# Nanobody edits against BolA

The site on BolA, a cell division protein from Pseudomonadota, posed a problem of mixed chemistry. Its helical surface set glutamines and serine among a tyrosine and aliphatic residues, next to a strand with backbone groups available for pairing. A binder had to cover the nonpolar parts without stranding the polar ones.

Target sequence: MDVAQVKQEIEMQLVGTQVFPSGEGCNFAVTVVGDVFADLTPVKKQQLVYGCLSQHIADGTIHALTIKAYTPQQWEKINA

Starting nanobody (VHH): QVQLVESGGGLVQAGGSLRLSCAASGFTSSIGIPRWYRQAPGKEREWVAAIDLYYGTEYYADSVKGRFTISRDNAKNTVYLQMNSLKPEDTAVYYCNVVSLNRGGTLEDYWGQGTQVTVSA

All structures were predicted, and the binding outcomes were computed from their interfaces rather than measured. Numbering runs sequentially along each chain, without an antibody scheme. Every edit names a binder residue and was made on the running best.

## 1. L101S

Binder L101, in CDR3, packed against target Q46 and I67, between helix and strand. The L101S mutant was predicted to bind far less avidly than the running best, still the starting design. It yielded no reliable pose. Serine was probably too small and polar to replace the leucine's packing.

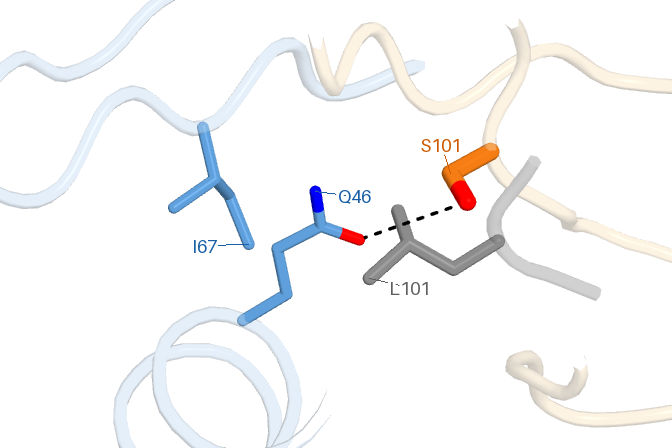
L101S near target Q46 and I67, with the old side chain in gray, the new one in orange and target residues in blue. Dashes in these pictures mark polar contacts in a single prediction; some don't hold up in repeat predictions, and the text doesn't count them.

## 2. R35G

Binder R35, in CDR1, hydrogen-bonded to the backbone of target I57 and lay against target A58. For this binder, R35G was predicted to hinder binding. The complex could not be modelled with confidence. Glycine has no side chain to reach that backbone, so the edit likely cost both a polar anchor and its surrounding packing.

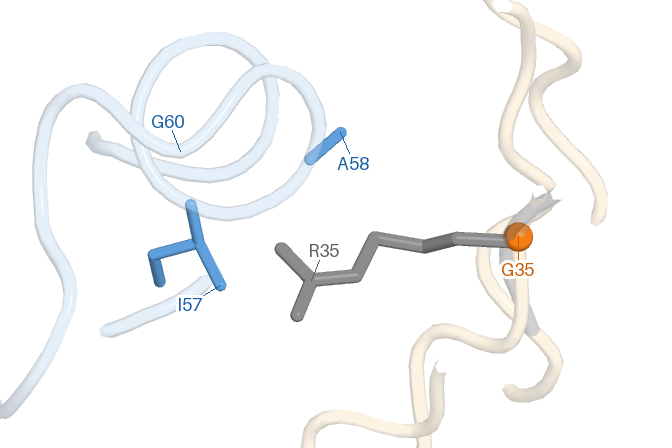
R35G with target I57, A58 and G60.

## 3. L101Y

L101Y put an aromatic ring where the CDR3 leucine met target Q46 and I67. This variant probably bound worse, going by the prediction, and its placement was uncertain. Taken with the serine result, this suggested that the space suited a medium-sized aliphatic side chain better than a small polar one or a large ring.

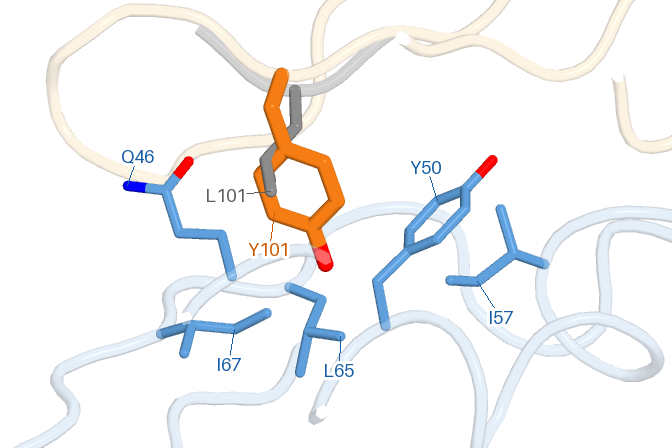
L101Y with target Q46, Y50, I57, L65 and I67.

## 4. T106L

Binder T106, in CDR3, hydrogen-bonded to target T66, while its neighbours paired with the backbone of the target strand. Set against the running best, T106L underperformed in predicted binding. No dependable pose emerged. Leucine lacks both threonine's hydroxyl and its strand-favoring branch at the β-carbon, and this mutant alone could not separate the two losses.

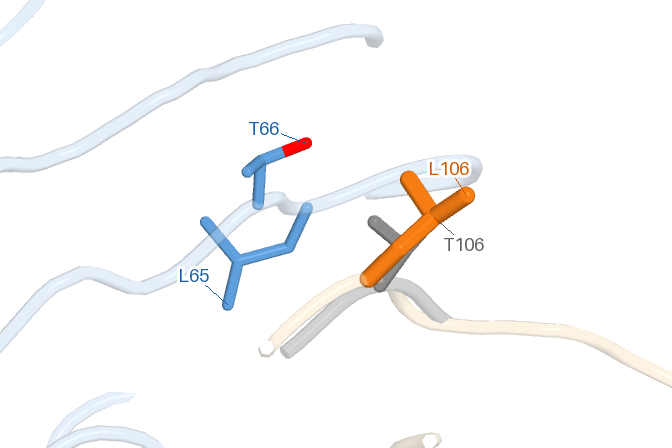
T106L with target L65 and T66.

## 5. Y59G

Binder Y59, in CDR2, lay across target S54, Q55 and A58. The Y59G mutant was expected to bind less avidly than the running best. Its docking was unresolved. Removing the ring presumably uncovered a broad piece of the helical surface, and glycine may also have loosened the binder's backbone.

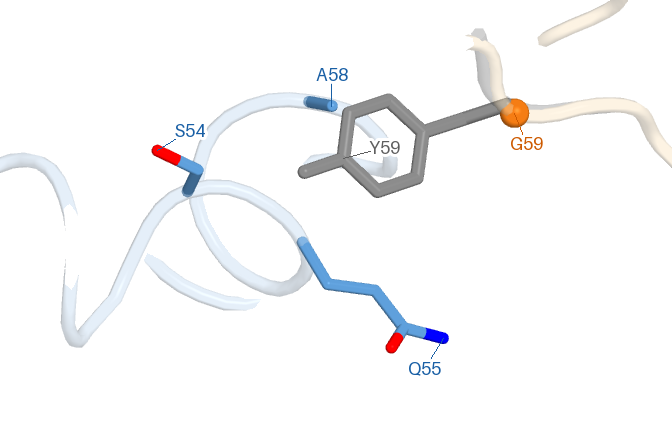
Y59G, laid onto the earlier design's pose, with target S54, Q55 and A58.

## 6. I33M

Binder I33, in CDR1, packed against target Y50, I57 and A58. I33M was predicted to help binding, and it became the running best. Methionine kept those partners and also reached target S54, although binder Y55 lost its packing on target G51. The longer, more flexible chain probably followed the helical surface more closely than branched isoleucine.

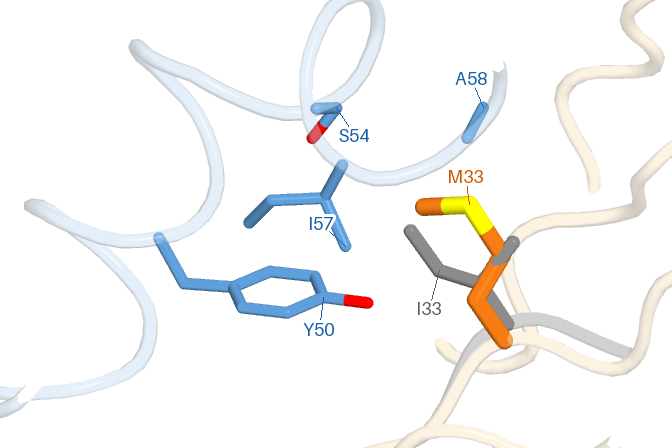
I33M with target Y50, S54, I57 and A58.

## 7. S30T

Binder S30, in CDR1, only grazed target V43. The S30T variant bound about equally in the prediction and was not kept. Threonine made the same glancing contact, so the added methyl group apparently found little to cover at this edge of the interface.

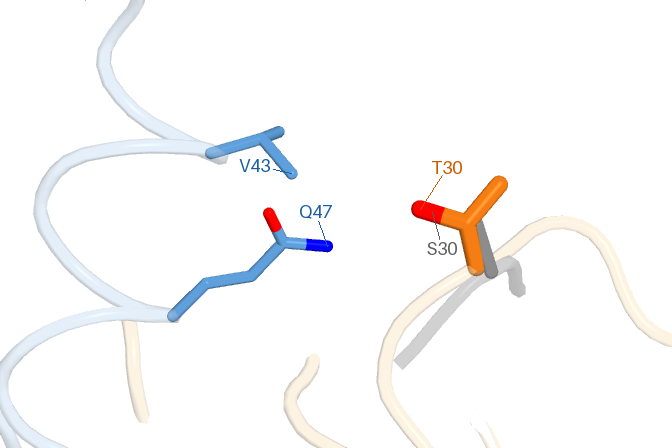
S30T with target V43 and Q47.

## 8. A50I

Binder A50, in CDR2, sat against target A58, which binder M33, R35, W47 and Y59 also contacted. In computed binding, A50I fell far short of the running best. The model found no trustworthy arrangement of the chains. With so many side chains gathered around one target alanine, there was probably no room for isoleucine.

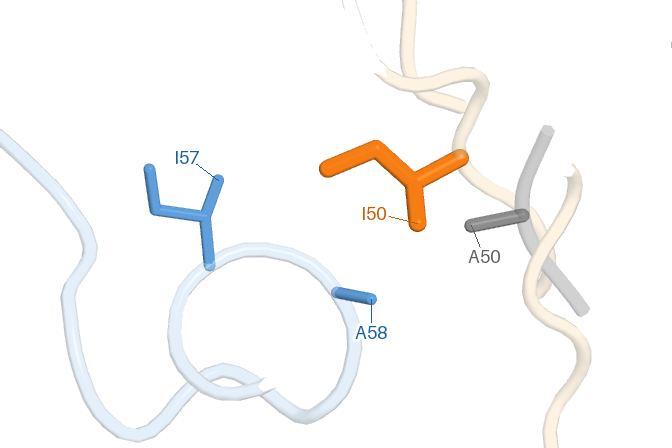
A50I with target I57 and A58.

## 9. D52Y

Binder D52, in CDR2, hydrogen-bonded to target S54. The D52Y mutant was predicted to bind much less avidly than the running best. It could not be placed reliably on the target. Tyrosine removed a compact carboxylate and likely crowded the space between CDR2 and the helical surface.

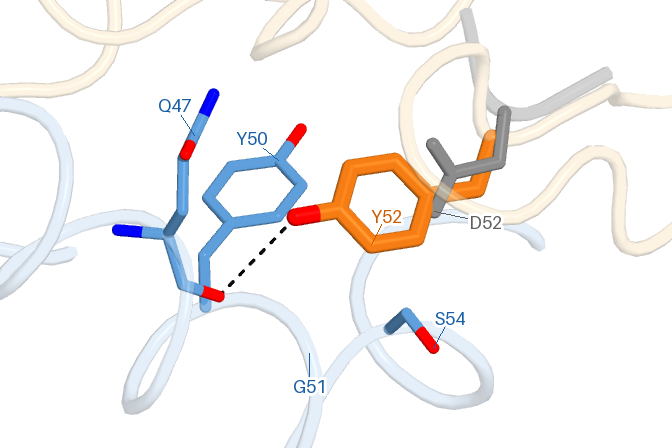
D52Y with target Q47, Y50, G51 and S54.

## 10. M33F

Binder M33, carried forward from mutant 6, contacted target Y50, S54, I57 and A58. For this binder, M33F was expected to hinder binding severely. No convincing complex was obtained. Isoleucine, methionine and phenylalanine are all nonpolar, so shape was the likely distinction: a rigid ring could not bend into a space that accepted the two non-aromatic chains.

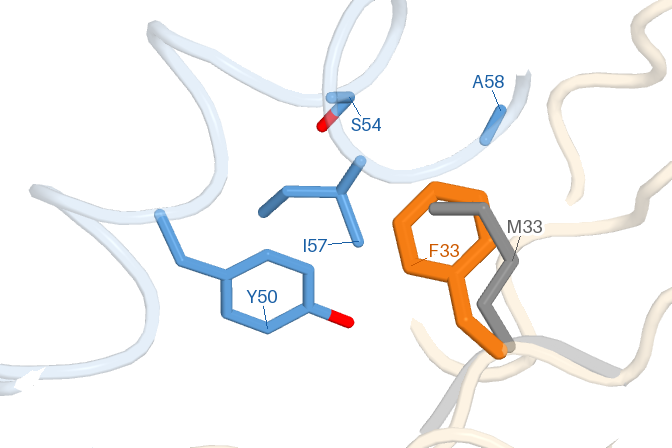
M33F with target Y50, S54, I57 and A58.

## 11. G32V

Binder G32, in CDR1, made only faint contact with target Y50. The G32V variant probably bound better, according to the model, and became the running best. Valine packed against target Y50, and binder Y55 regained target G51. Meanwhile binder I31 lost its packing on target Q47 and Y50, and binder L101 lost its own on that tyrosine. Valine seemed to take over covering the ring, and may also have stiffened the loop.

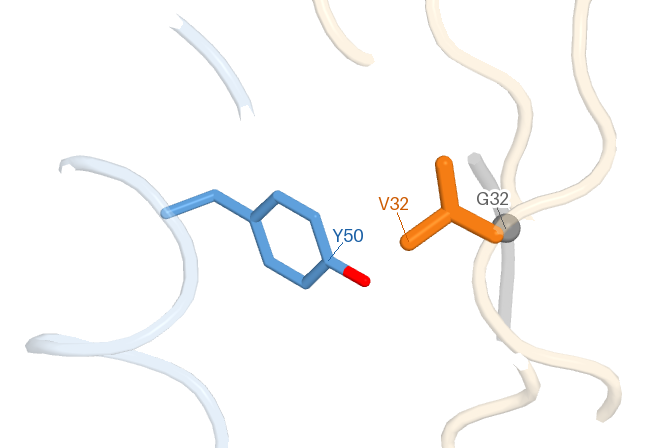
G32V with target Y50.

## 12. T106I

T106I replaced the CDR3 threonine that hydrogen-bonded to target T66. It matched the running best in predicted binding and was not carried forward. Isoleucine packed against target T66 instead, so the side-chain hydrogen bond appeared dispensable. Isoleucine shares threonine's β-branching and leucine does not, which could explain the contrast with mutant 4, although the two were tested on different backgrounds.

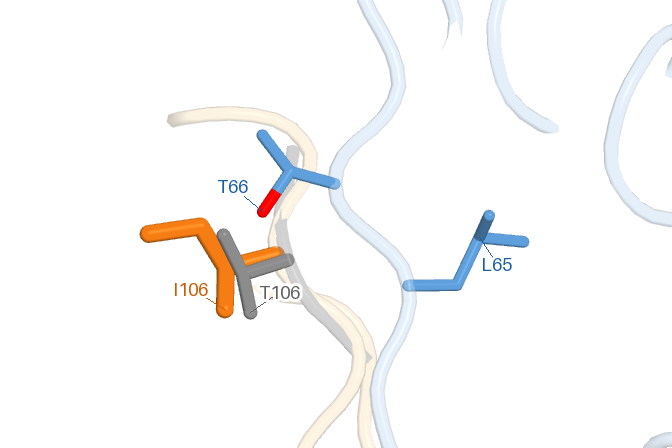
T106I with target L65 and T66.

## 13. Y54V

Binder Y54, in CDR2, rested on target Q47. The Y54V mutant was expected to bind more avidly than the running best, and replaced it. Valine packed against both target Q47 and Y50. Binder Y59 took over from binder D52 in hydrogen-bonding to target S54, and binder L101 gained packing on target Q47. The smaller side chain plausibly let the loops settle into a closer fit.

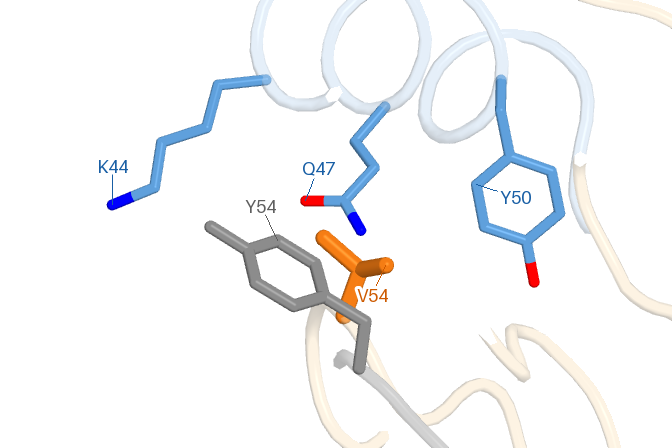
Y54V with target K44, Q47 and Y50.

## 14. P34T

Binder P34, in CDR1, had no consistent contact with the target. P34T was predicted to help binding and joined the running best. Threonine made no lasting contact either, but binder Y55 recovered a hydrogen bond to the backbone of target Q47, also seen in the starting design. The benefit was presumably indirect: replacing proline frees a backbone NH and may have relaxed the segment between binder M33 and R35.

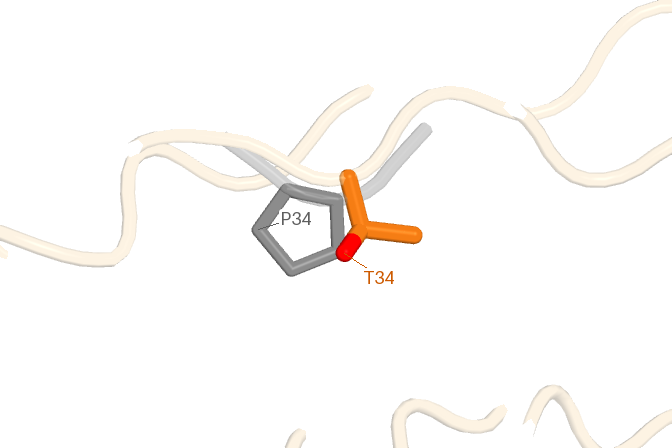
P34T, with no target residue close enough to be drawn.

## 15. V32F

Binder V32 by then both packed against target Y50 and hydrogen-bonded to it through the backbone. The V32F variant bound far worse in the prediction. Phenylalanine kept both interactions and added target Q47, but binder L101 lost its packing on that glutamine, and binder R103 lost its backbone hydrogen bond to target Q46. The ring probably gained its contact by displacing CDR3, a cost that the smaller valine avoided.

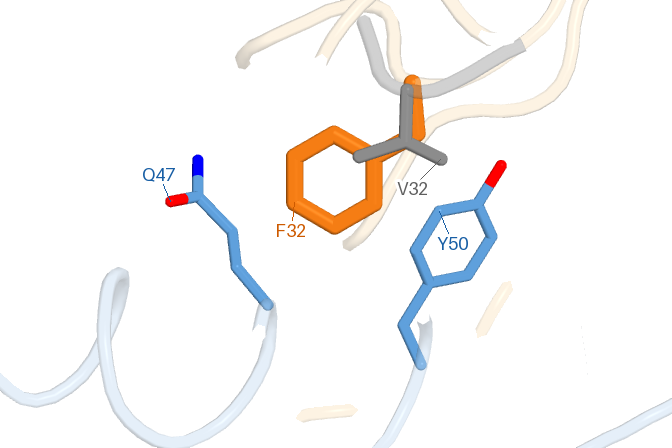
V32F with target Q47 and Y50.

## 16. R103Y

Binder R103, in CDR3, hydrogen-bonded through its backbone to target Q46. R103Y stood level with the running best in computed binding and was not adopted. Tyrosine preserved the bond. Because the contact used the main chain, the side chain's charge and shape probably mattered little.

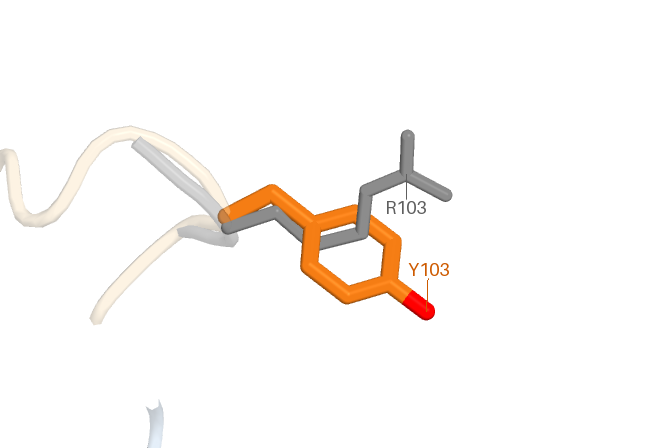
R103Y, with no target residue close enough to be drawn.

## 17. D52S

Binder D52 had by this stage shifted to target Y50, hydrogen-bonding to it and packing against it. The D52S mutant was predicted to bind less avidly than the running best. Serine kept a hydrogen bond but lost the packing, and as a neutral group it may have been a weaker partner. With tyrosine also disfavored, the position seemed to suit aspartate's size, its charge or both.

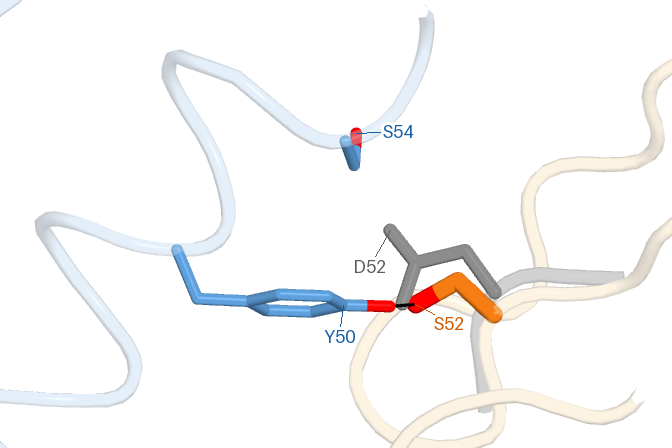
D52S with target Y50 and S54.

## 18. G104L

Binder G104, in CDR3, lightly brushed target Q46, T66 and I67. For this binder, G104L was predicted to be binding-neutral, and the glycine stayed. Leucine brushed the same residues and target K68 without packing firmly on any. The added bulk probably remained mostly in solvent.

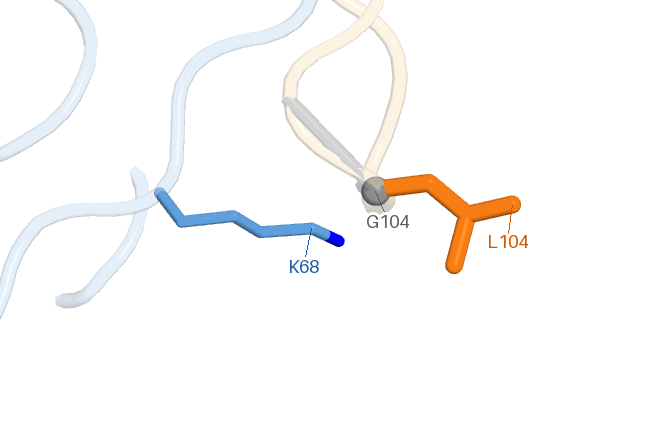
G104L with target K68.

## The best design

The best design overall came from mutant 14 and carried G32V+I33M+P34T+Y54V. It was predicted to bind far better than the start, with a confidently modelled interface.

Final nanobody: QVQLVESGGGLVQAGGSLRLSCAASGFTSSIVMTRWYRQAPGKEREWVAAIDLVYGTEYYADSVKGRFTISRDNAKNTVYLQMNSLKPEDTAVYYCNVVSLNRGGTLEDYWGQGTQVTVSA

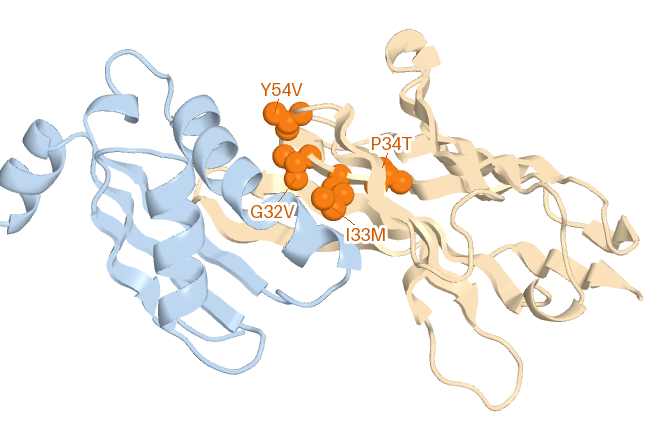
The whole final complex, with the target in pale blue, the binder in pale orange and side chains that differ from the start as orange spheres.

## What the target wanted from a binder

The predictions favored compact or flexible nonpolar side chains around target Y50: valine at binder positions 32 and 54, and methionine at 33. Aspartate at binder 52 supplied a polar partner for the same tyrosine. Behind this surface, threonine was preferred to proline at binder 34.

Around target I57 and A58, the models favored arginine at binder 35 to reach the backbone, a small alanine at 50 and a broad tyrosine at 59. Binder W47 also bonded to the target backbone there, and binder Y55 did so at target Q47, although neither was edited.

In CDR3, the predictions favored leucine at binder 101, against target Q46 and Q47, and a β-branched residue at 106. The unedited binder G105 and L107 paired with the backbone of target I67 and L65. Binder positions 30, 103 and 104 tolerated the edits tried without predicted gain.

The changes to avoid, on this computed evidence, were aromatic rings at binder 32, 33, 52 and 101, extra bulk at 50, leucine at 106, and cutting back the side chains at 35, 52, 59 or 101. Close fit appeared to count for more than added nonpolar bulk.